The target is a TfoX/Sxy family protein from Spartinivicinus. The starting binder, an antibody Fv, sits on a patch of helices and loops that mixes charged and hydrophobic side chains.

Target sequence: MTATSITSTNEFIQTVQQLLKPLGDIGGKQIFGGYGLQIAAKQFAIIRGTTIYFRVDDITRQKYLDKGMQPFSYASTKGIVKVKQYYEAPEELIKYPTLLVKWAKEAVDIVVNKT

Starting design: VH: EVQLQQSGAELVKAGASVKLSCPASGLTVKDNPIHWVKQRPEQGLEWIGRILPEYGLIKFDPKFQGKATITADTSSNTAYLQLSSLTSEDTAVYYCARDDFLGMDYWGQGTTLTVSS VL: DIQMTQSSSSFSVSLGDRVTITCKATEDIYPFLAWYQQKPGSAPRLLISGVSKLQTGVPSRFSGSGSGKDYTLSITSLQTEDVATYYCQQLYSSVFTFGGGTKLEIK

In silico complex, binder last:
């Protein structure tokens, strides 16, 4: 990792993992289109570049939409594919760890309680 | 220039329904959240609800559930507020406003609704 | 739902005063708070978004601050045109509640 980019994807992943330690052991692995954050082997977020996408359900998605947030998406031969289960977290949350943890906990609760 | 040019004053009998309009120019209703706000005489602002026309998603304050209906017509670039079973409690000024996702930065001039017995 | 409380419904003020209006939320809403000014007979006007970001055309004597549940709108050196009612609003949840308003009156 170069010392010239404090916003590089690897530095960002490490920063987010550190900020989210109050939730427990935050794991992760490379996935298609990004880096998947995991807790208890369940993916609750995707990181791409310096953007976090949190797992949502029909209830929690509402506040993301109200803030103009977009779903995780990727290009395919058939056009843009939108993954409605993951929405971009507002950029402001990175600066305010207590609120970031609150939104991340909602995502964790969705994937942990989905049995 | 963005404008929300609300319909004119309404005088309606108790028990009836009314549909207030919020035609927009300088913005596309489909792409913008539209909110409705009630203000009774000498009272504060009450948020009624909003529509996200792109998604067809509508949310209300619980106290307006069953009273208010919010719609948007993208072909006429107009948002609507319908109020049912009108009572004297519904006498108020009703505003529509565009939300830029951080605040309601453009407001209509308001429509005065008077409910008569 | 998140309730917004403005503890003072009115202030008697004099020109040139420093005026501080407070707003308290029942939950942490940072930074999703806006302030509005409303003069009699007119629609509200957005003054501040994101707690502290002044809208275009808003005089620099207005400022916003706060975090967590507690927020403040300040006016340094009150002018005649600042006599109005001021509302806070949370935009954290999908039920966009307003505070009860604080009216400034010249004494």
């Amino acid at each position: 990792m170069t010392a010239t980019s404090i916003t590089s994807t690897n530095e960002f992943i490490q920063t987010v993992q550190q900020l989210l330690k109050p939730l427990g052991d935050i794991g992760g692995k490379q996935i298609f289109g990004g880096y998947g954050l995991q807790i208890a082997a369940k993916q609750f977020a995707i990181i791409r570049g310096t953007t976090i996408y949190f797992r949502v359900d029909d209830i929690t998605r509402q506040k993301y939409l109200d803030k103009g947030m977009q779903p995780f998406s990727y290009a395919s031969t058939k056009g843009i594919v939108k993954v409605k289960q993951y929405y971009e977290a507002p950029e402001e949350l990175i600066k305010y760890p207590t609120l970031l943890v609150k939104w991340a906990k909602e995502a964790v609760d969705i994937v942990v309680n989905k049995t | 220039e963005v404008q929300l040019q609300q319909s004119g004053a309404e005088l309606v009998k108790a028990g009836a329904s009314v549909k207030l309009s919020c035609p927009a120019s300088g913005l596309t209703v489909k792409d913008n959240p539209i909110h409705w706000v009630k203000q009774r005489p000498e009272q504060g602002l009450e948020w009624i609800g909003r529509i996200l026309p792109e998604y067809g998603l509508i949310k209300f304050d619980p106290k307006f559930q069953g009273k208010a209906t919010i719609t948007a017509d993208t072909s006429s670039n107009t948002a609507y507020l319908q109020l049912s079973s009108l009572t004297s409690e519904d006498t108020a000024v009703y505003y529509c406003a565009r939300d830029d996702f951080l605040g309601m930065d453009y407001w209509g001039q308001g429509t005065t609704l008077t409910v008569s017995s | 739902d998140i309730q917004m409380t403005q503890s003072s419904s009115s202030f008697s003020v004099s020109l040139g005063d420093r005026v501080t209006i407070t707003c308290k939320a029942t939950e942490d809403i940072y930074p999703f708070l806006a302030w509005y000014q409303q003069k009699p007979g007119s629609a509200p006007r957005l003054l501040i978004s994101g707690v502290s970001k002044l809208q275009t055309g808003v005089p620099s004597r207005f400022s916003g601050s706060g975090s967590g549940k507690d927020y403040t709108l300040s006016i340094t050196s009150l002018q005649t045109e600042d006599v109005a009612t001021y509302y806070c609003q949370q935009l954290y949840s999908s039920v966009f509640t307003f505070g009860g308003g604080t009216k400034l009156e010249i004494k």

All structures here are predicted, and every outcome is computed from them rather than measured. HC and LC mark the binder's heavy and light chains, and unmarked residues belong to the target. Numbering is sequential along each chain.

Q: Is leucine in place of HC Phe101 predicted to strengthen or weaken binding?

A: It is predicted to weaken it greatly. The phenylalanine, in CDR-H3, lies against Asp66, Lys67 and Gly68, and with leucine no reliable complex emerges. A flat ring may cover this helix end better than a smaller, branched side chain.

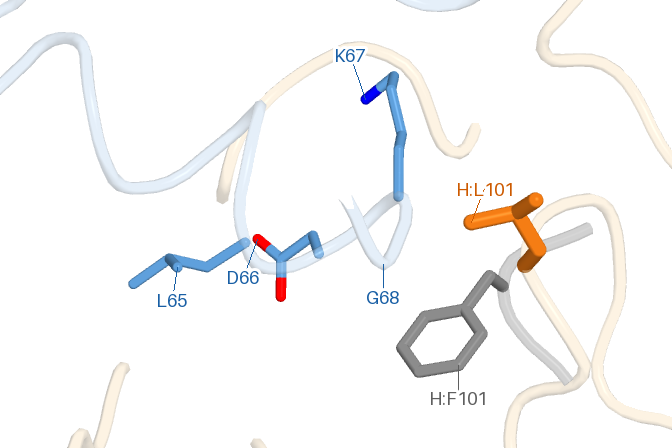
Leucine (orange) in place of HC Phe101 (gray), overlaid on the earlier pose beside target residues Leu65 to Gly68 (blue). The close-ups each come from a single predicted structure, whose polar contacts are dashed; the description keeps to bonds found in a majority of the models.

Q: Would arginine in place of LC Leu91 disrupt binding?

A: No, it greatly enhances predicted binding and is carried forward. Both residues hydrogen-bond to Lys67 through the CDR-L3 backbone, so that contact does not explain the gain. LC Asp28 newly meets Leu99, suggesting an indirect effect.

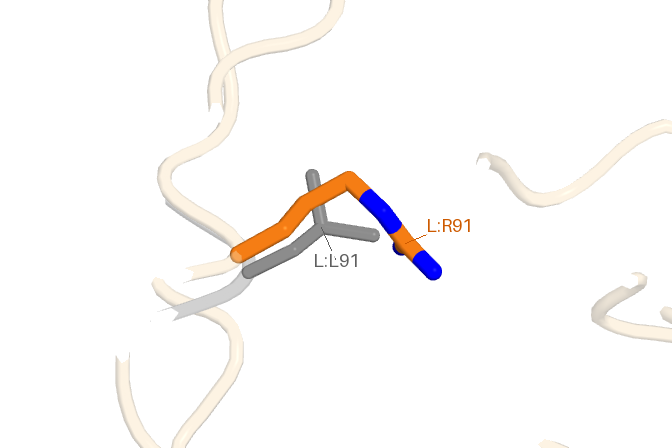
Arginine in place of LC Leu91.

Q: With leucine in place of HC Arg50, glutamate in place of HC Leu57 and glycine in place of LC Arg91, does the binder hold on any differently?

A: Yes, it is predicted to lose hold badly, with no dependable placement. In CDR-H2, HC Arg50 supplies a hydrogen bond to Gln62 and a salt bridge to Asp66, which leucine cannot. Glutamate might also repel Asp66, and glycine might loosen CDR-L3, but their effects cannot be separated.

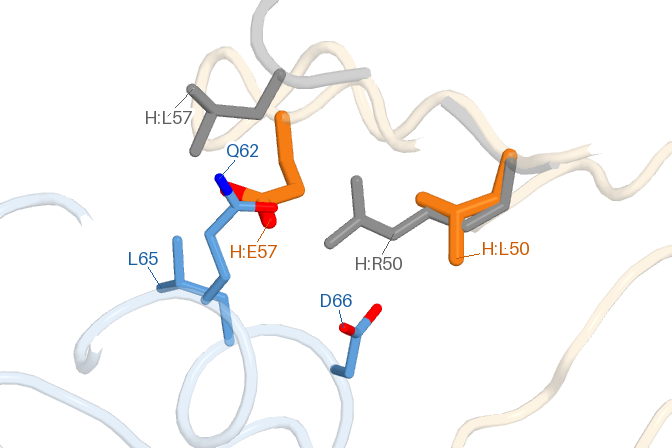
Leucine and glutamate in place of HC Arg50 and HC Leu57, overlaid on the earlier pose beside Gln62, Leu65 and Asp66.

Q: How does leucine in place of HC Asp99 rate as a modification to binding?

A: Very harmful, most likely: the modelled complex becomes uncertain. This CDR-H3 aspartate has no steady contact with the target, so contacts leave the loss unexplained.

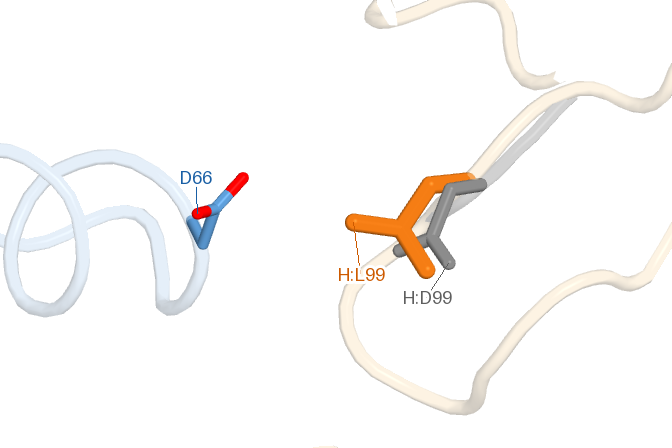
Leucine in place of HC Asp99, overlaid on the earlier pose near Asp66.

Q: Is asparagine in place of HC Arg50 positive, negative or null for affinity?

A: Null, by prediction, so arginine stays. The shorter asparagine loses the bond to Gln62 and only grazes Asp66. However, HC Lys59 now pairs with Asp66 and HC Leu57 rests against Gln62, which may compensate.

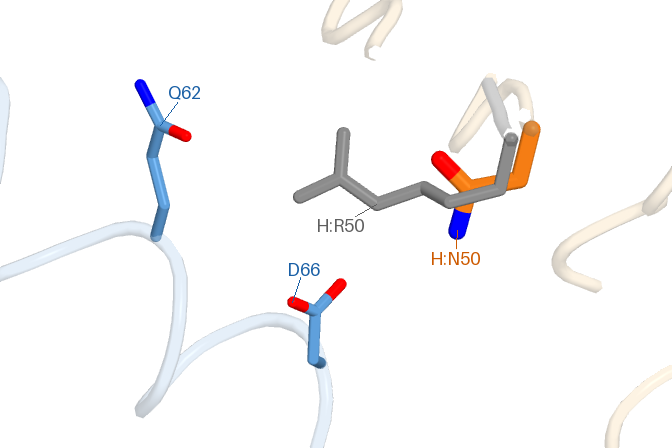
Asparagine in place of HC Arg50, with Gln62 and Asp66.

Q: Do glutamate in place of HC Arg50, tyrosine in place of HC Leu52 and aspartate in place of LC Glu27 leave binding intact?

A: No, they severely impair predicted binding, and the binder sits differently. The two CDR-H2 positions leave Gln62, Leu65 and Asp66 for Tyr96 and Leu99, while CDR-L1 loses its salt bridge to Lys102. Repulsion between the new glutamate and Asp66 may contribute.

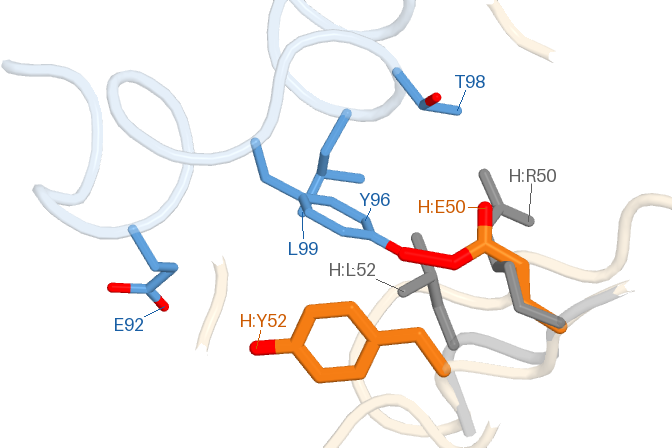
Glutamate and tyrosine in place of HC Arg50 and HC Leu52 near Tyr96 and Leu99, with the old binder overlaid on the new pose.

Q: Are phenylalanine in place of HC Leu52, isoleucine in place of HC Phe101 and alanine in place of LC Tyr92 predicted to strengthen or weaken binding?

A: They are predicted to weaken it sharply, leaving no convincing arrangement. This round removes both the ring covering Asp66 to Gly68 and the tyrosine that leans on Leu99 and hydrogen-bonds to Trp103. It also adds bulk beside Leu65. Any of these could matter.

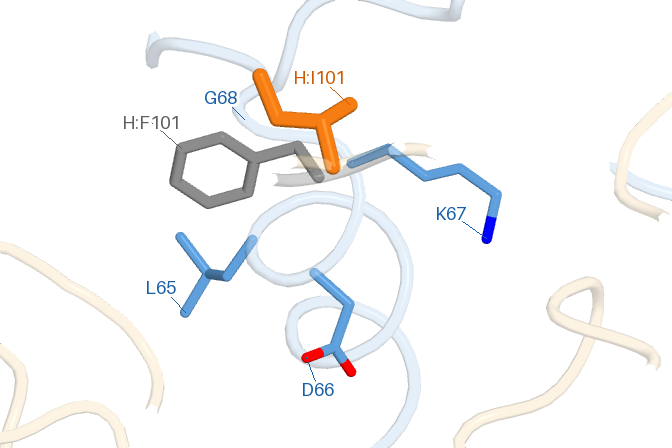
Isoleucine in place of HC Phe101, overlaid on the earlier pose beside Leu65 to Gly68.

Q: Would valine in place of HC Leu52, leucine in place of HC Asp99 and lysine in place of HC Phe101 disrupt binding?

A: No, they enhance predicted binding, giving the best design so far. HC Val52 keeps the contact with Leu65, and HC Leu99 reaches Gly68. HC Lys101 forms a backbone hydrogen bond with Gly68, lies along Met69 and pairs with Glu88, a setting suited to its long hydrocarbon stem and positive tip.

The binder shifts, gaining salt bridges from HC Asp31 to Lys82 and HC Glu54 to Lys84, while losing links from HC Arg50 to Gln62 and LC Glu27 to Lys102. Since HC Leu99 fares badly alone, its effect appears to depend on its companions.

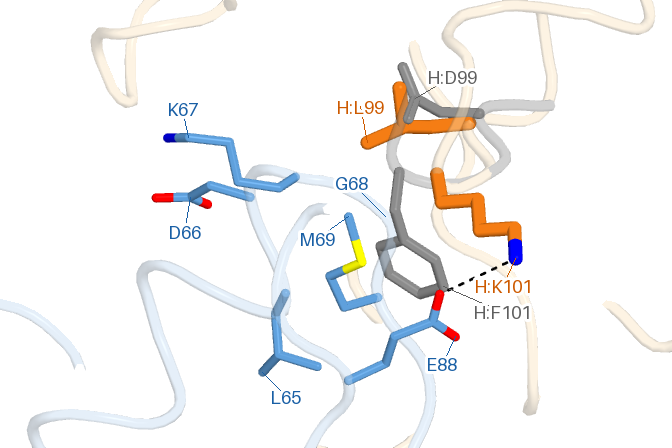
Lysine and leucine in place of HC Phe101 and HC Asp99 near Gly68, Met69 and Glu88, with the old binder overlaid on the new pose.

Q: With phenylalanine in place of HC Leu99, aspartate in place of LC Tyr30 and leucine in place of LC Arg91, does the binder hold on any differently?

A: Not really; the predicted hold is similar, and none is kept. HC Phe99 covers Lys67 as well as Gly68, and the CDR-L1 mutation trades contact with Leu99 for a hydrogen bond to Tyr96. LC Leu91 retains the backbone bond to Lys67, so arginine seems dispensable in this setting.

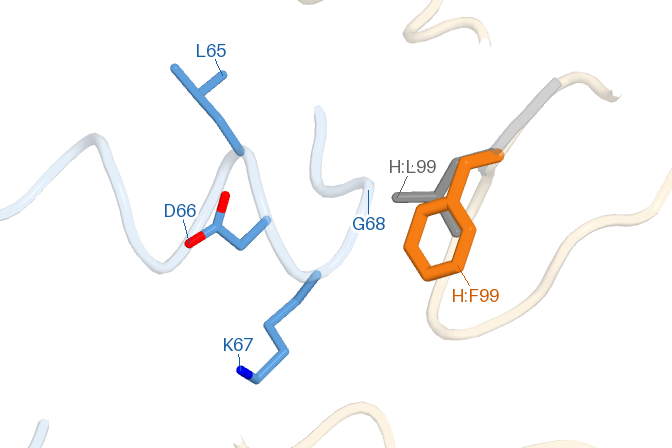
Phenylalanine in place of HC Leu99, with Leu65 to Gly68.

Q: How does tryptophan in place of LC Phe96 rate as a modification to binding?

A: Harmful, according to the prediction. Either CDR-L3 ring only brushes Asp66, but LC Tyr30 now loses contact with Leu99, and LC Pro31 with Tyr96. The larger ring may nudge neighbouring loops, though the cause is unclear.

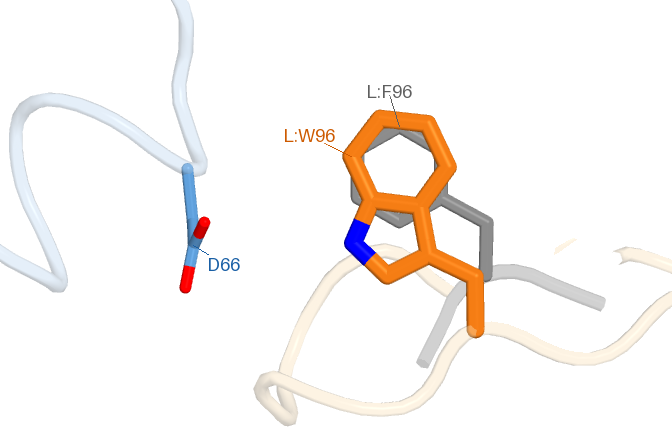
Tryptophan in place of LC Phe96, near Asp66.

Q: Are asparagine in place of LC Arg91, glutamine in place of LC Tyr92 and isoleucine in place of LC Val95 positive, negative or null for affinity?

A: Positive, by prediction, and all three are carried forward. The first two preserve their backbone bonds to Lys67, while the third position still has no steady target contact. HC Leu99 and HC Leu102 now close against Lys67, the latter adding a backbone hydrogen bond. This snugger fit may outweigh the contacts CDR-L1 loses with Pro90, Tyr96 and Leu99, although no single mutation can take credit.

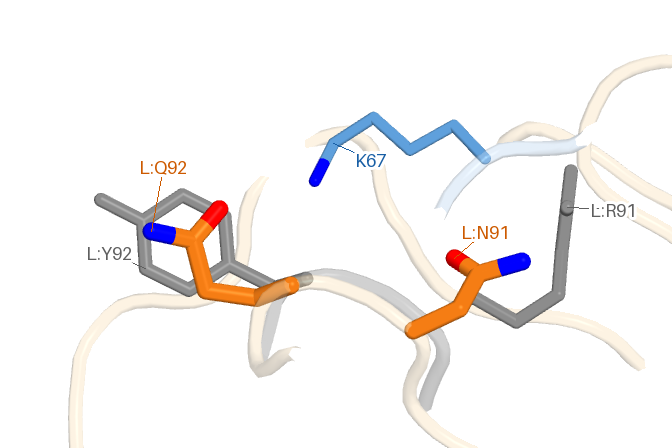
Asparagine and glutamine in place of LC Arg91 and LC Tyr92, with Lys67.

Q: Do leucine in place of HC Asp31, tyrosine in place of HC Leu57 and aspartate in place of LC Pro31 leave binding intact?

A: Yes, predicted binding is essentially untouched, and the best design so far stands. HC Tyr57 hydrogen-bonds to Asp66, and LC Asp31 engages Lys95 and Tyr96, but CDR-H1 gives up its bonds to Gln70 and Lys82. Gains and losses may cancel.

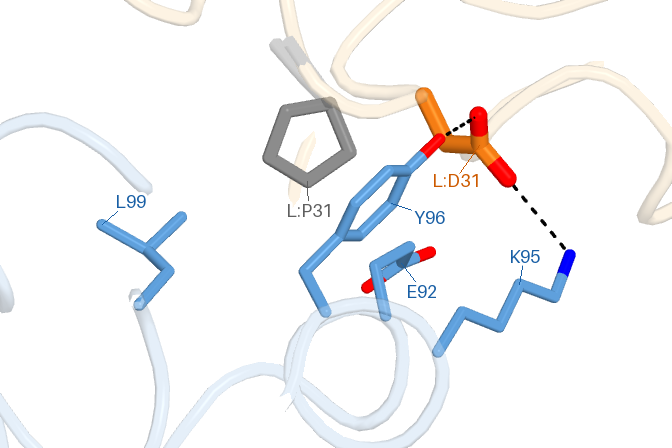
Aspartate in place of LC Pro31, with Glu92, Lys95, Tyr96 and Leu99.

Q: Are leucine in place of HC Ile34, valine in place of LC Ile29 and glycine in place of LC Tyr30 predicted to strengthen or weaken binding?

A: Neither; predicted binding stays about the same, and none is adopted. The first two positions make no lasting target contact. Glycine gives up most of the packing on Tyr96, but LC Pro31 settles against Tyr96 and Leu99, perhaps filling in.

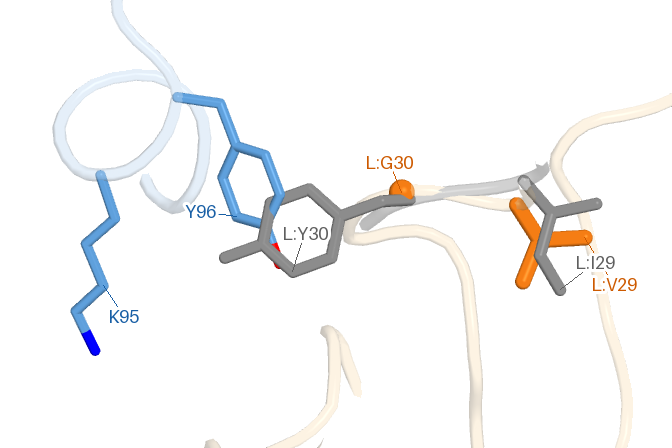
Glycine and valine in place of LC Tyr30 and LC Ile29, with Lys95 and Tyr96.

Q: Would threonine in place of HC Val52, asparagine in place of LC Pro31 and tyrosine in place of LC Phe32 disrupt binding?

A: Yes, predicted binding is badly disrupted, despite a new hydrogen bond from LC Asn31 to Tyr96. Threonine still meets Leu65 but brings a polar group to a hydrophobic contact. The CDR-L1 ring stays on Lys67 while exchanging Trp103 for Pro90 and Glu92. Elsewhere, HC Glu54 loses Lys82, HC Leu102 loses Pro90 and LC Lys53 stops packing against Glu91, suggesting a widespread disturbance.

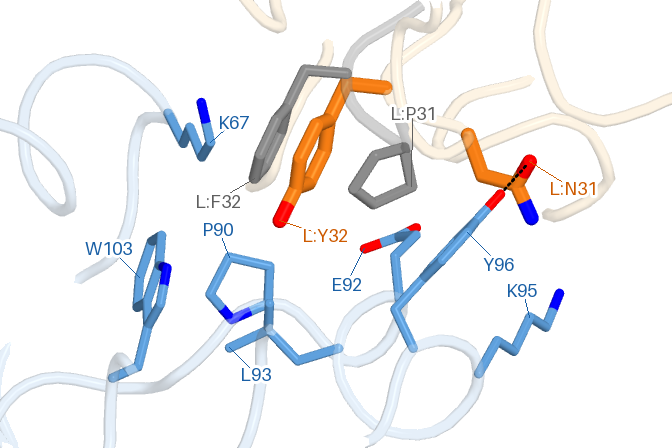
Tyrosine and asparagine in place of LC Phe32 and LC Pro31, with Lys67, Pro90, Glu92, Tyr96 and Trp103.

Q: With glycine in place of both HC Glu54 and HC Leu99, and tyrosine in place of LC Asp28, does the binder hold on any differently?

A: Yes, its predicted hold is far weaker, and its position cannot be trusted. The glycines remove salt bridges to Lys82 and Lys84 and packing against Lys67 and Gly68, and may slacken both loops. LC Asp28 only skims Tyr96, but harm from its bulkier replacement cannot be excluded.

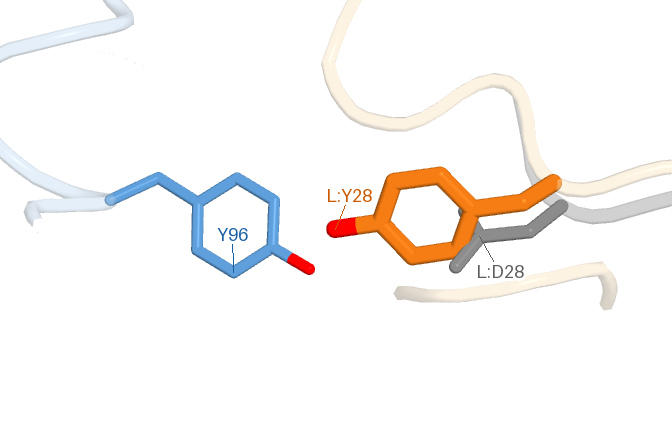
Tyrosine in place of LC Asp28, overlaid on the earlier pose near Tyr96.

The best design overall comes from the eleventh round and is predicted to bind far better than the start, with a confidently modelled interface. It carries HC Val52, HC Leu99, HC Lys101, LC Asn91, LC Gln92 and LC Ile95.

Final design: VH: EVQLQQSGAELVKAGASVKLSCPASGLTVKDNPIHWVKQRPEQGLEWIGRIVPEYGLIKFDPKFQGKATITADTSSNTAYLQLSSLTSEDTAVYYCARLDKLGMDYWGQGTTLTVSS VL: DIQMTQSSSSFSVSLGDRVTITCKATEDIYPFLAWYQQKPGSAPRLLISGVSKLQTGVPSRFSGSGSGKDYTLSITSLQTEDVATYYCQQNQSSIFTFGGGTKLEIK

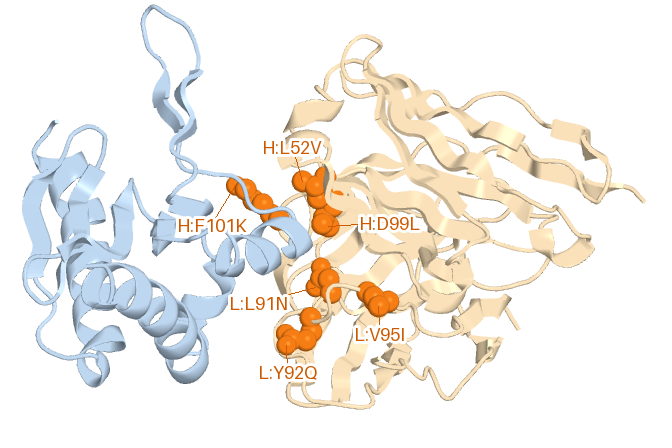
The final complex, with the target pale blue, the binder pale orange and side chains that differ from the start as orange spheres.

The predictions favor a binder that surrounds Lys67 and Gly68, with backbone hydrogen bonds from HC Lys101, HC Leu102, LC Asn91 and LC Gln92, and hydrophobic packing from HC Leu99, HC Leu102 and LC Phe32. Beside this core, the favored design sets nonpolar HC Val52 and aromatic HC Tyr55 against Leu65. It also matches charges: basic HC Arg50, HC Lys101 and LC Lys53 face Asp66, Glu88 and Glu91 respectively, while acidic HC Asp31 and HC Glu54 face the patch formed by Lys82 and Lys84.

The predictions tolerate variety at LC position 30, but disfavor leucine at HC position 101 and tryptophan at LC position 96. More tentatively, from combined mutations, they argue against acids near Asp66, glycines at heavy-chain contact positions and added polar groups facing Leu65 or Trp103.